The target is a bacterial co-chaperone DjlA N-terminal domain-containing protein.

Target sequence: MSGESQEKSSASFDRETYVKMLIAIARADKENGPPEYRFIRKQAIQMGVNYEKVLRETDPNFDIGTHKVSRLTAMRVLKDAIMIASMDGNFTLPEKQKIYTYAERLDIPRTDVDTLEVLVGELKALDERWKDLVAGHTDE

Starting minibinder sequence: GKEKIKRQIKRIIRRIDRYIRRIKRRLKKLPKEGNAKLFEQFVRLRILVNFFKLNLRKALKNNGSEEKLQGHKKHFQKLLKQAKELLAAVKAA

Predicted complex (target, then binder):
């Protein structure tokens, strides 16, 4: 009968909590603005989460460390936190330290954060290649 | 000022690019068998260098502060150290 919260924590993706955590992370940095929030809204729509409802209901002081989530949920939160932090180009060591702090609260080791950083770099390089192809800049 | 920091970053990037070319040439002479970790480290280094080059380009378009440019400089200094260490490891192989 019970035990499903442990199994849910290790296996399942909690879409609503993921959106809630990204909103909390975005709010923690006053330099975030419409582009960062539009990114989160896009993720919520893709996952069938009511972004506007979650935004209204997320406590301004929500602490991501008080909510146990699966590794899958934590890793998706951290990946997209890096995406958000790098949107304006100012993903520097202070921003990376913030990501390490979030990872610690989510029980994710720093080495996983380092790997997620590489993954984000690959995703951005792929997007740049797509833009170049569309614009006719395919000089290799 | 900002222009001095920008020049310093450009010099560091040129050094990184030279190390990357040297590493690439030496890796071409090594079998992948027995050296897979070195090849993986090189791929990761190239991805990170390109990622932070893109970040710098965006930051410059946003007319970033001197403080933020110093942050970019420190990041490229760390990448330069990683490139030097990888070249040394590839030379020892």
């Amino acid at each position: 009968m019970s035990g499903e919260s442990q199994e849910k924590s290790s296996a399942s993706f909690d879409r609503e909590t993921y959106v809630k955590m990204l909103i909390a992370i975005a709010r923690a940095d006053k330099e975030n603005g419409p582009p960062e929030y539009r990114f989160i809204r896009k993720q919520a729509i893709q996952m069938g989460v009511n972004y506007e409802k979650v935004l209204r209901e997320t406590d301004p002081n929500f602490d991501i460390g008080t909510h146990k989530v699966s590794r899958l949920t934590a890793m998706r939160v951290l990946k997209d936190a890096i995406m958000i932090a790098s949107m304006d180009g100012n993903f520097t060591l202070p921003e990376k330290q913030k990501i390490y702090t979030y990872a610690e609260r989510l029980d994710i080791p720093r080495t996983d954060v380092d790997t997620l950083e590489v993954l984000v770099g690959e995703l951005k390089a792929l997007d740049e290649r797509w833009k170049d192809l569309v614009a006719g800049h395919t000089d290799e | 000022g900002k222009e001095k920091i920008k020049r310093q970053i450009k010099r560091i990037i040129r050094r990184i690019d030279r190390y990357i070319r040297r590493i690439k040439r030496r890796l071409k002479k090594l079998p992948k068998e027995g050296n897979a970790k070195l090849f993986e480290q090189f791929v990761r280094l190239r991805i990170l260098v390109n990622f932070f080059k893109l970040n710098l380009r965006k930051a410059l378009k946003n007319n970033g502060s001197e403080e933020k440019l110093q942050g970019h400089k420190k990041h490229f200094q760390k990448l330069l150290k990683q490139a030097k260490e990888l070249l040394a490891a590839v030379k020892a192989a």

All structures and effects on binding described here are computed predictions, presumably reasonable but not measured.

The first variant makes the change K68H in the binder's third helix, where Lys68 forms a salt bridge with target Glu31 and rests against target Asn90. The predicted effect is negative, so the starting design remains the template. The variant cannot be placed reliably on the target, but histidine, being shorter and mostly uncharged, probably cannot maintain the salt bridge.

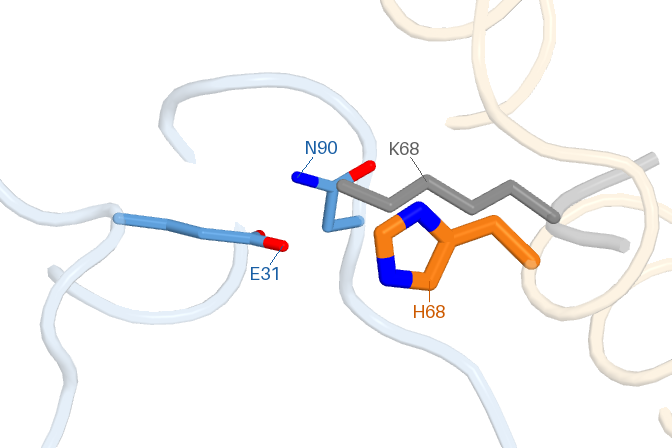
K68H beside target Glu31 and Asn90, with the old side chain in gray, the new one in orange and target residues in blue. Throughout, dashed lines are the polar contacts of just the one model drawn; the text goes by what most predictions agree on, which may be fewer bonds.

R44Y and F51S come together in the second helix. Binder Arg44 lies against target Val118, while binder Phe51 contacts target Ser86, Phe91, Glu117, Val120 and Gly121. The pair has a strongly negative predicted effect, and the binding geometry becomes uncertain. Serine would leave much of the ring's space empty, a plausible cause, although the tyrosine may also contribute.

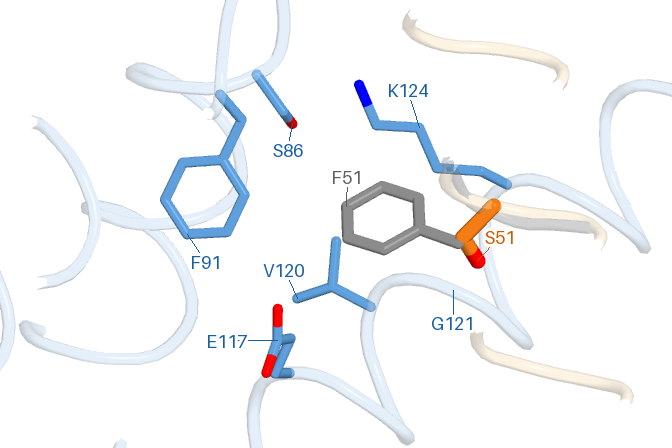
F51S, laid onto the template's pose, with target Ser86, Phe91, Glu117, Val120, Gly121 and Lys124.

Another variant combines K58N and H75W. Binder Lys58 touches target Asp88 and Gly89, near the like charge of target Lys124, and binder His75 lies against target Leu93. The prediction is strongly negative. No dependable complex emerges, and the possible cost of shortening the lysine cannot be separated from crowding by tryptophan.

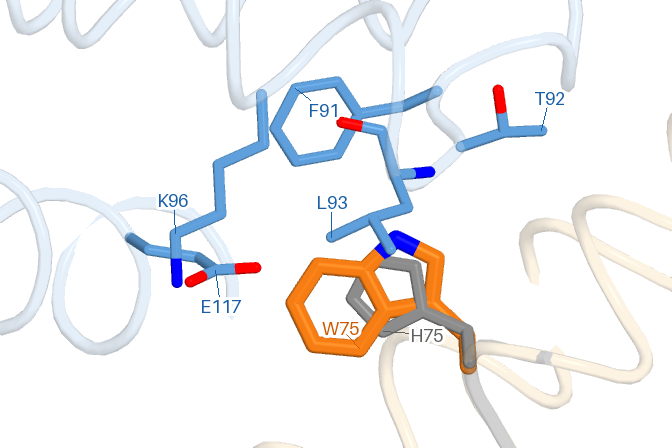
H75W with target Phe91, Thr92, Leu93, Lys96 and Glu117.

G71Q and H72Y alter neighbours in the third helix. Binder Gly71 only grazes target Thr92, whereas binder His72 rests on it and hydrogen-bonds to target Asn90 and the Gly89 backbone. Together the changes are strongly negative for predicted binding, leaving no trustworthy pose. Either larger side chain might hold the helix away from this target loop.

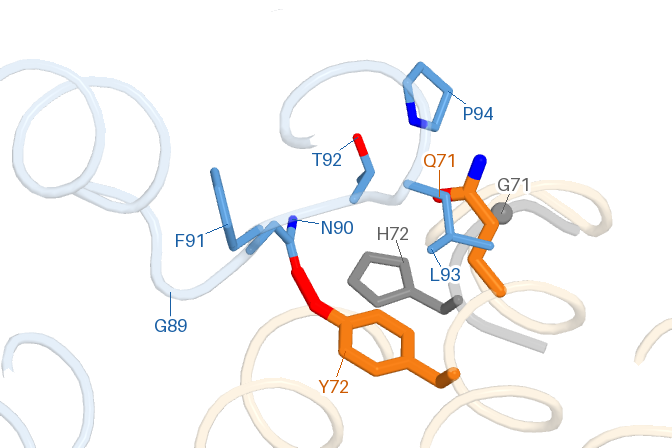
G71Q and H72Y with target residues Gly89 through Pro94.

H72I changes the same histidine alone, at its contact with target Gly89, Asn90 and Thr92. Here too the predicted effect is strongly negative. The variant's placement is unresolved, but an isoleucine side chain cannot form hydrogen bonds, which suggests that the loop prefers a polar partner of histidine's shape.

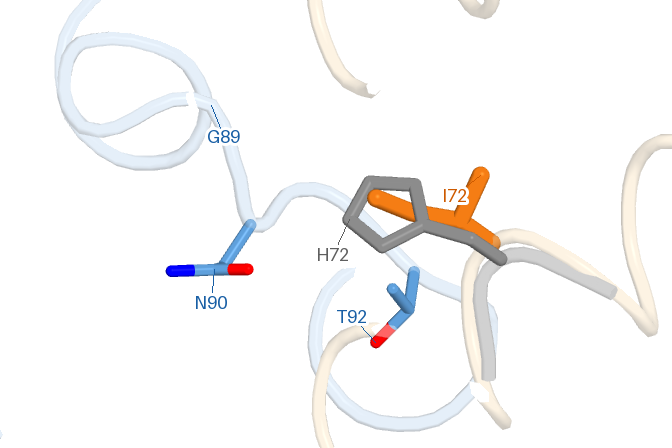
H72I, superimposed on the template's pose, with target Gly89, Asn90 and Thr92.

In the second helix, L54E replaces a leucine that leans on target Glu128. The effect on predicted binding is negative. No reliable structure shows the new contacts, though repulsion between the two glutamates is a reasonable explanation.

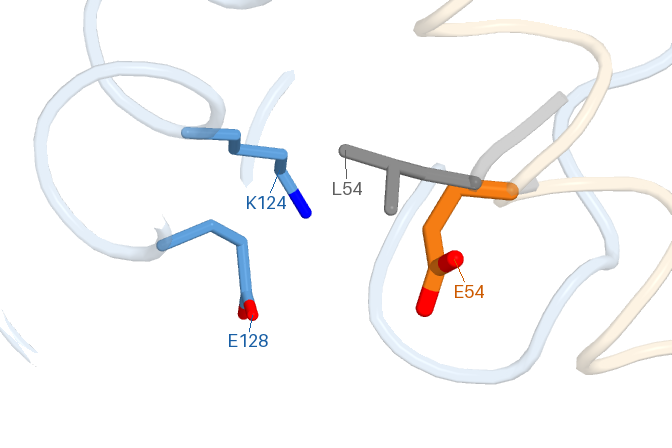
L54E with target Lys124 and Glu128.

K78E reverses the charge of a third-helix residue that just brushes target Leu93. The predicted effect is neutral, and the change is not kept. The glutamate has no consistent target partner, which may explain the tolerance. Elsewhere, binder Asn55 gains a hydrogen bond to the target's Phe91 backbone, while binder His72 loses its bond to target Asn90.

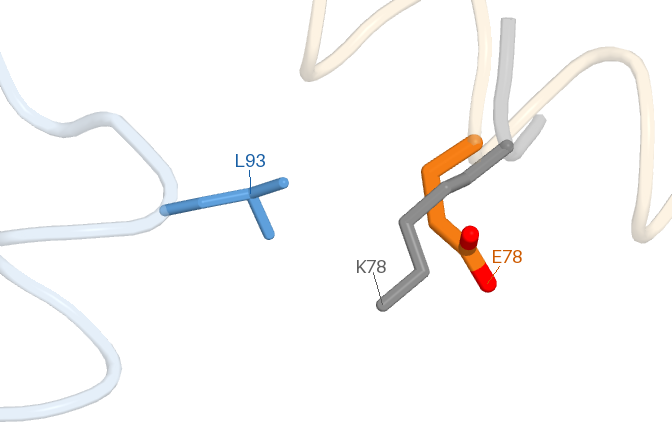
K78E with target Leu93.

V43R replaces a second-helix valine that has no lasting contact with the target. The predicted effect is positive, and this variant becomes the template. Binder Arg43 forms a salt bridge with target Glu122, and binder Asn55 gains packing and a backbone hydrogen bond with target Phe91. The long, positive side chain probably helps by reaching an acidic group beyond valine's range.

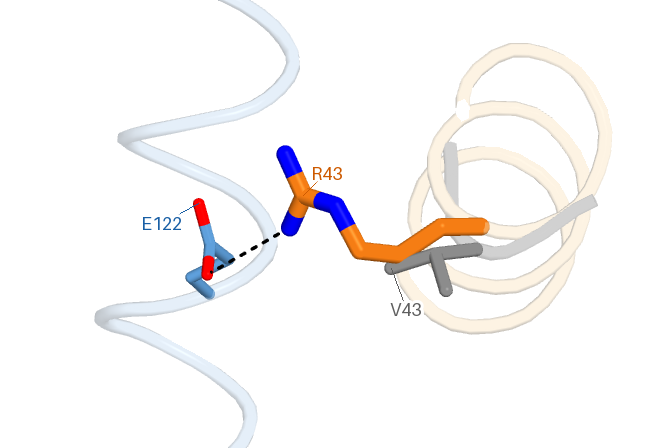
V43R with target Glu122.

F52Q and K74Q are made together on this template. Binder Phe52, in the second helix, lies against target Phe91 and Glu117, and binder Lys74, in the third, skims target Leu93. The prediction is strongly positive, and both changes are carried forward. Binder Gln52 hydrogen-bonds to the target's Phe91 backbone, which binder Asn55 releases. Binder Gln74 settles against target Leu93, whose backbone now bonds to that of binder Gly71 and no longer to binder His75. Removing a bulky ring, removing a charge beside a leucine, or both may let the helices seat better, but neither change is tested alone.

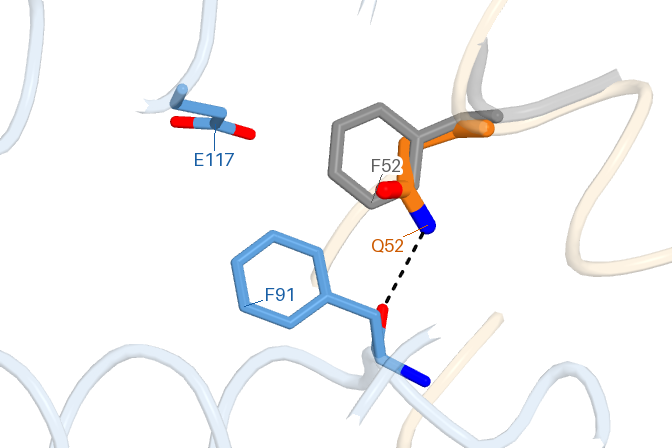
F52Q with target Phe91 and Glu117.

H75F replaces a histidine that, in the current template, hydrogen-bonds to the backbone of target Phe91 and contacts target Phe91, Thr92, Leu93 and Lys96. Predicted binding is essentially unchanged, so the histidine stays. Phenylalanine touches the same residues without the hydrogen bond, and binder Gln52 also loses its bond to target Phe91. A ring of suitable size seems to matter more here than these bonds.

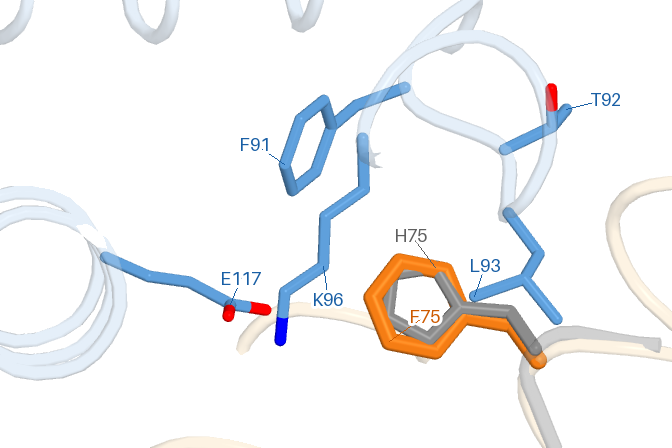
H75F with target Phe91, Thr92, Leu93, Lys96 and Glu117.

Near the end of the second helix, N62H changes an asparagine that hydrogen-bonds to the backbone of target Asp88. The predicted effect is neutral, and the template stands. The histidine rests against Asp88, while binder Lys58 loses its contact there. The new packing may offset what is lost, or the position may contribute little.

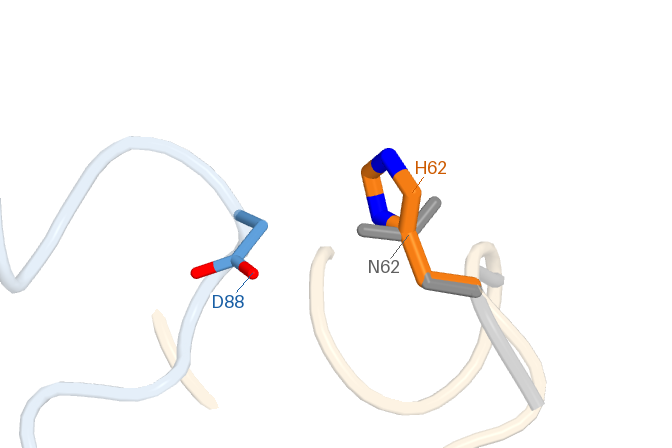
N62H with target Asp88.

I47A shortens a second-helix side chain that covers target Val118, Gly121 and Glu122. Its predicted effect is strongly negative. Alanine scarcely reaches Val118 and Glu122, and a salt bridge between binder Arg57 and target Glu128 disappears. Because glycine has no side chain, the target helix probably offers a hollow at Gly121 that isoleucine fills and alanine cannot.

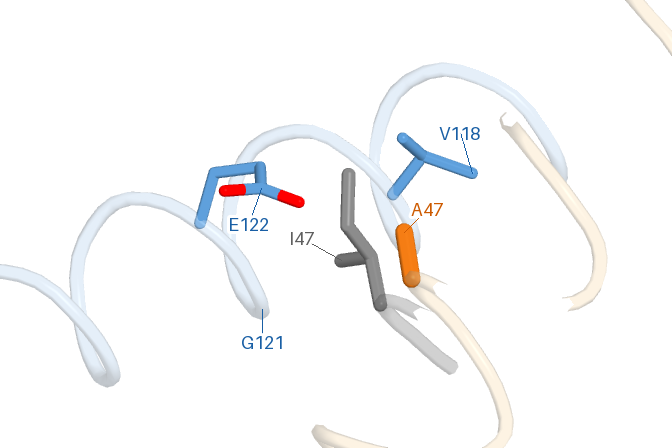
I47A with target Val118, Gly121 and Glu122.

G64P lies in the loop between the binder's second and third helices, where the glycine makes no regular target contact. The prediction is positive, and the proline joins the template. It touches target Asn90 only lightly, but binder Ala59 and His72 now press against that residue, with His72 also hydrogen-bonding to it. Some contacts are lost, including the His72 bond to target Gly89 and the salt bridge from binder Arg57 to target Glu128. Proline restricts the backbone, so it may help by holding the loop in a suitable shape.

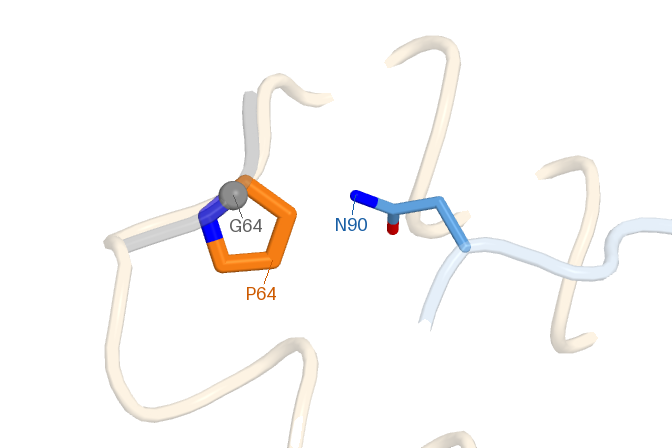
G64P with target Asn90.

Q52L replaces the glutamine that hydrogen-bonds to the backbone of target Phe91. The effect on predicted binding is neutral, and glutamine is retained. Leucine cannot make that bond and only grazes target Glu117, again suggesting that the bond is dispensable.

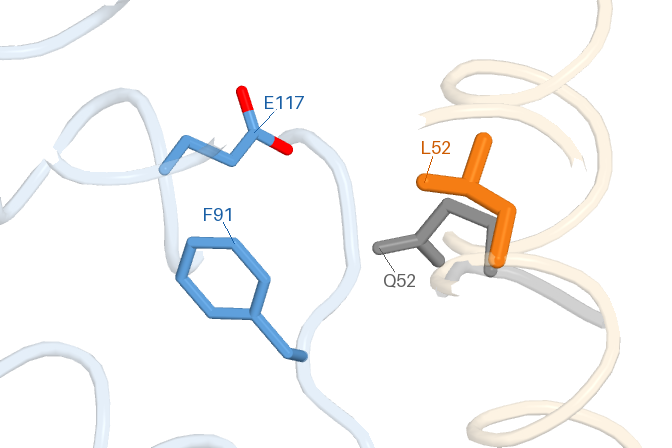
Q52L with target Phe91 and Glu117.

Q52Y puts tyrosine in place of the same glutamine, at its bond to target Phe91. The predicted effect is strongly negative. The tyrosine lies against target Glu117 and hydrogen-bonds to it, and several polar contacts return elsewhere, but binder Lys58 and Ala59 lose contact with target Met87 and Asn90, respectively. These exchanges do not clearly explain the result. Since leucine is tolerated, a large aromatic ring may disturb how the helix sits, which would also fit the earlier variant that removes binder Phe52.

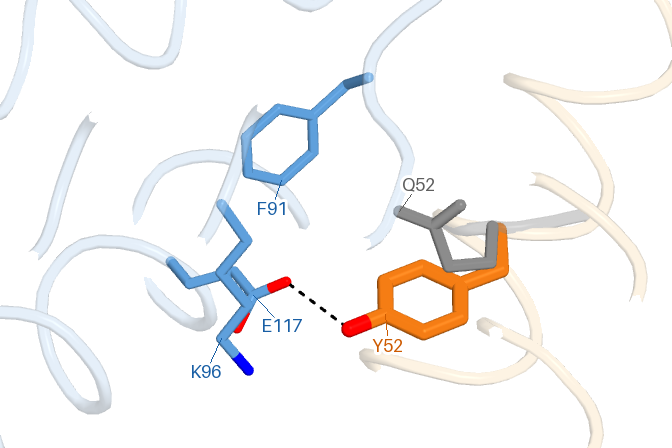
Q52Y with target Phe91, Lys96 and Glu117.

I47N puts a polar side chain where isoleucine covers target Val118, Gly121 and Glu122. The prediction is strongly negative. Asparagine still touches Val118 and Glu122 and hydrogen-bonds to the latter, but it leaves Gly121, and the backbone bond between binder Gly71 and target Leu93 is lost. Taken with I47A, this suggests that the site needs nonpolar bulk, which a hydrogen bond does not replace.

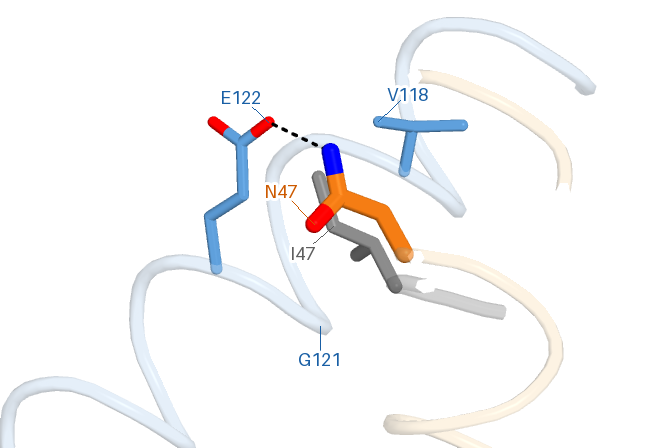
I47N with target Val118, Gly121 and Glu122.

The best design overall carries V43R, F52Q, G64P and K74Q. Its predicted binding is far better than that of the starting design, and its interface is modelled with confidence.

Final sequence: GKEKIKRQIKRIIRRIDRYIRRIKRRLKKLPKEGNAKLFEQFRRLRILVNFQKLNLRKALKNNPSEEKLQGHKQHFQKLLKQAKELLAAVKAA

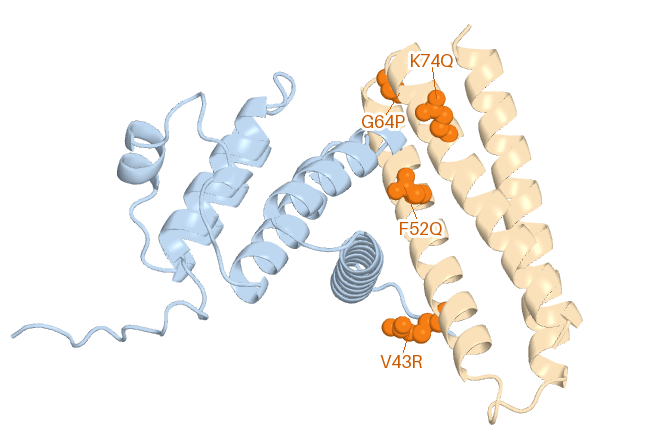
The final complex, with the target in pale blue, the binder in pale orange and the side chains that differ from the start as orange spheres.

The predictions favor a binder whose second helix lays substantial nonpolar side chains on the target surface around Val118 and Gly121. The evidence is clearest for binder Ile47, while Phe51 is supported by its broad contacts and a paired change. Around this core, they favor positive charges facing the target's acids, with binder Arg43 opposite Glu122 and binder Lys68 opposite Glu31. Along the target stretch from Gly89 to Leu93, the preferred binder has histidine at 72, a modest ring at 75 and glutamines at 52 and 74, although leucine serves about equally at 52. Proline is favored at loop position 64, while positions 62 and 78 tolerate the changes tried.

The predictions argue against a small or polar residue at binder position 47, tyrosine at 52, an acid at 54, histidine at 68 and isoleucine at 72. Shrinking Phe51 or enlarging positions 71, 72 and 75 to glutamine, tyrosine and tryptophan also looks risky, though that evidence comes only from paired changes.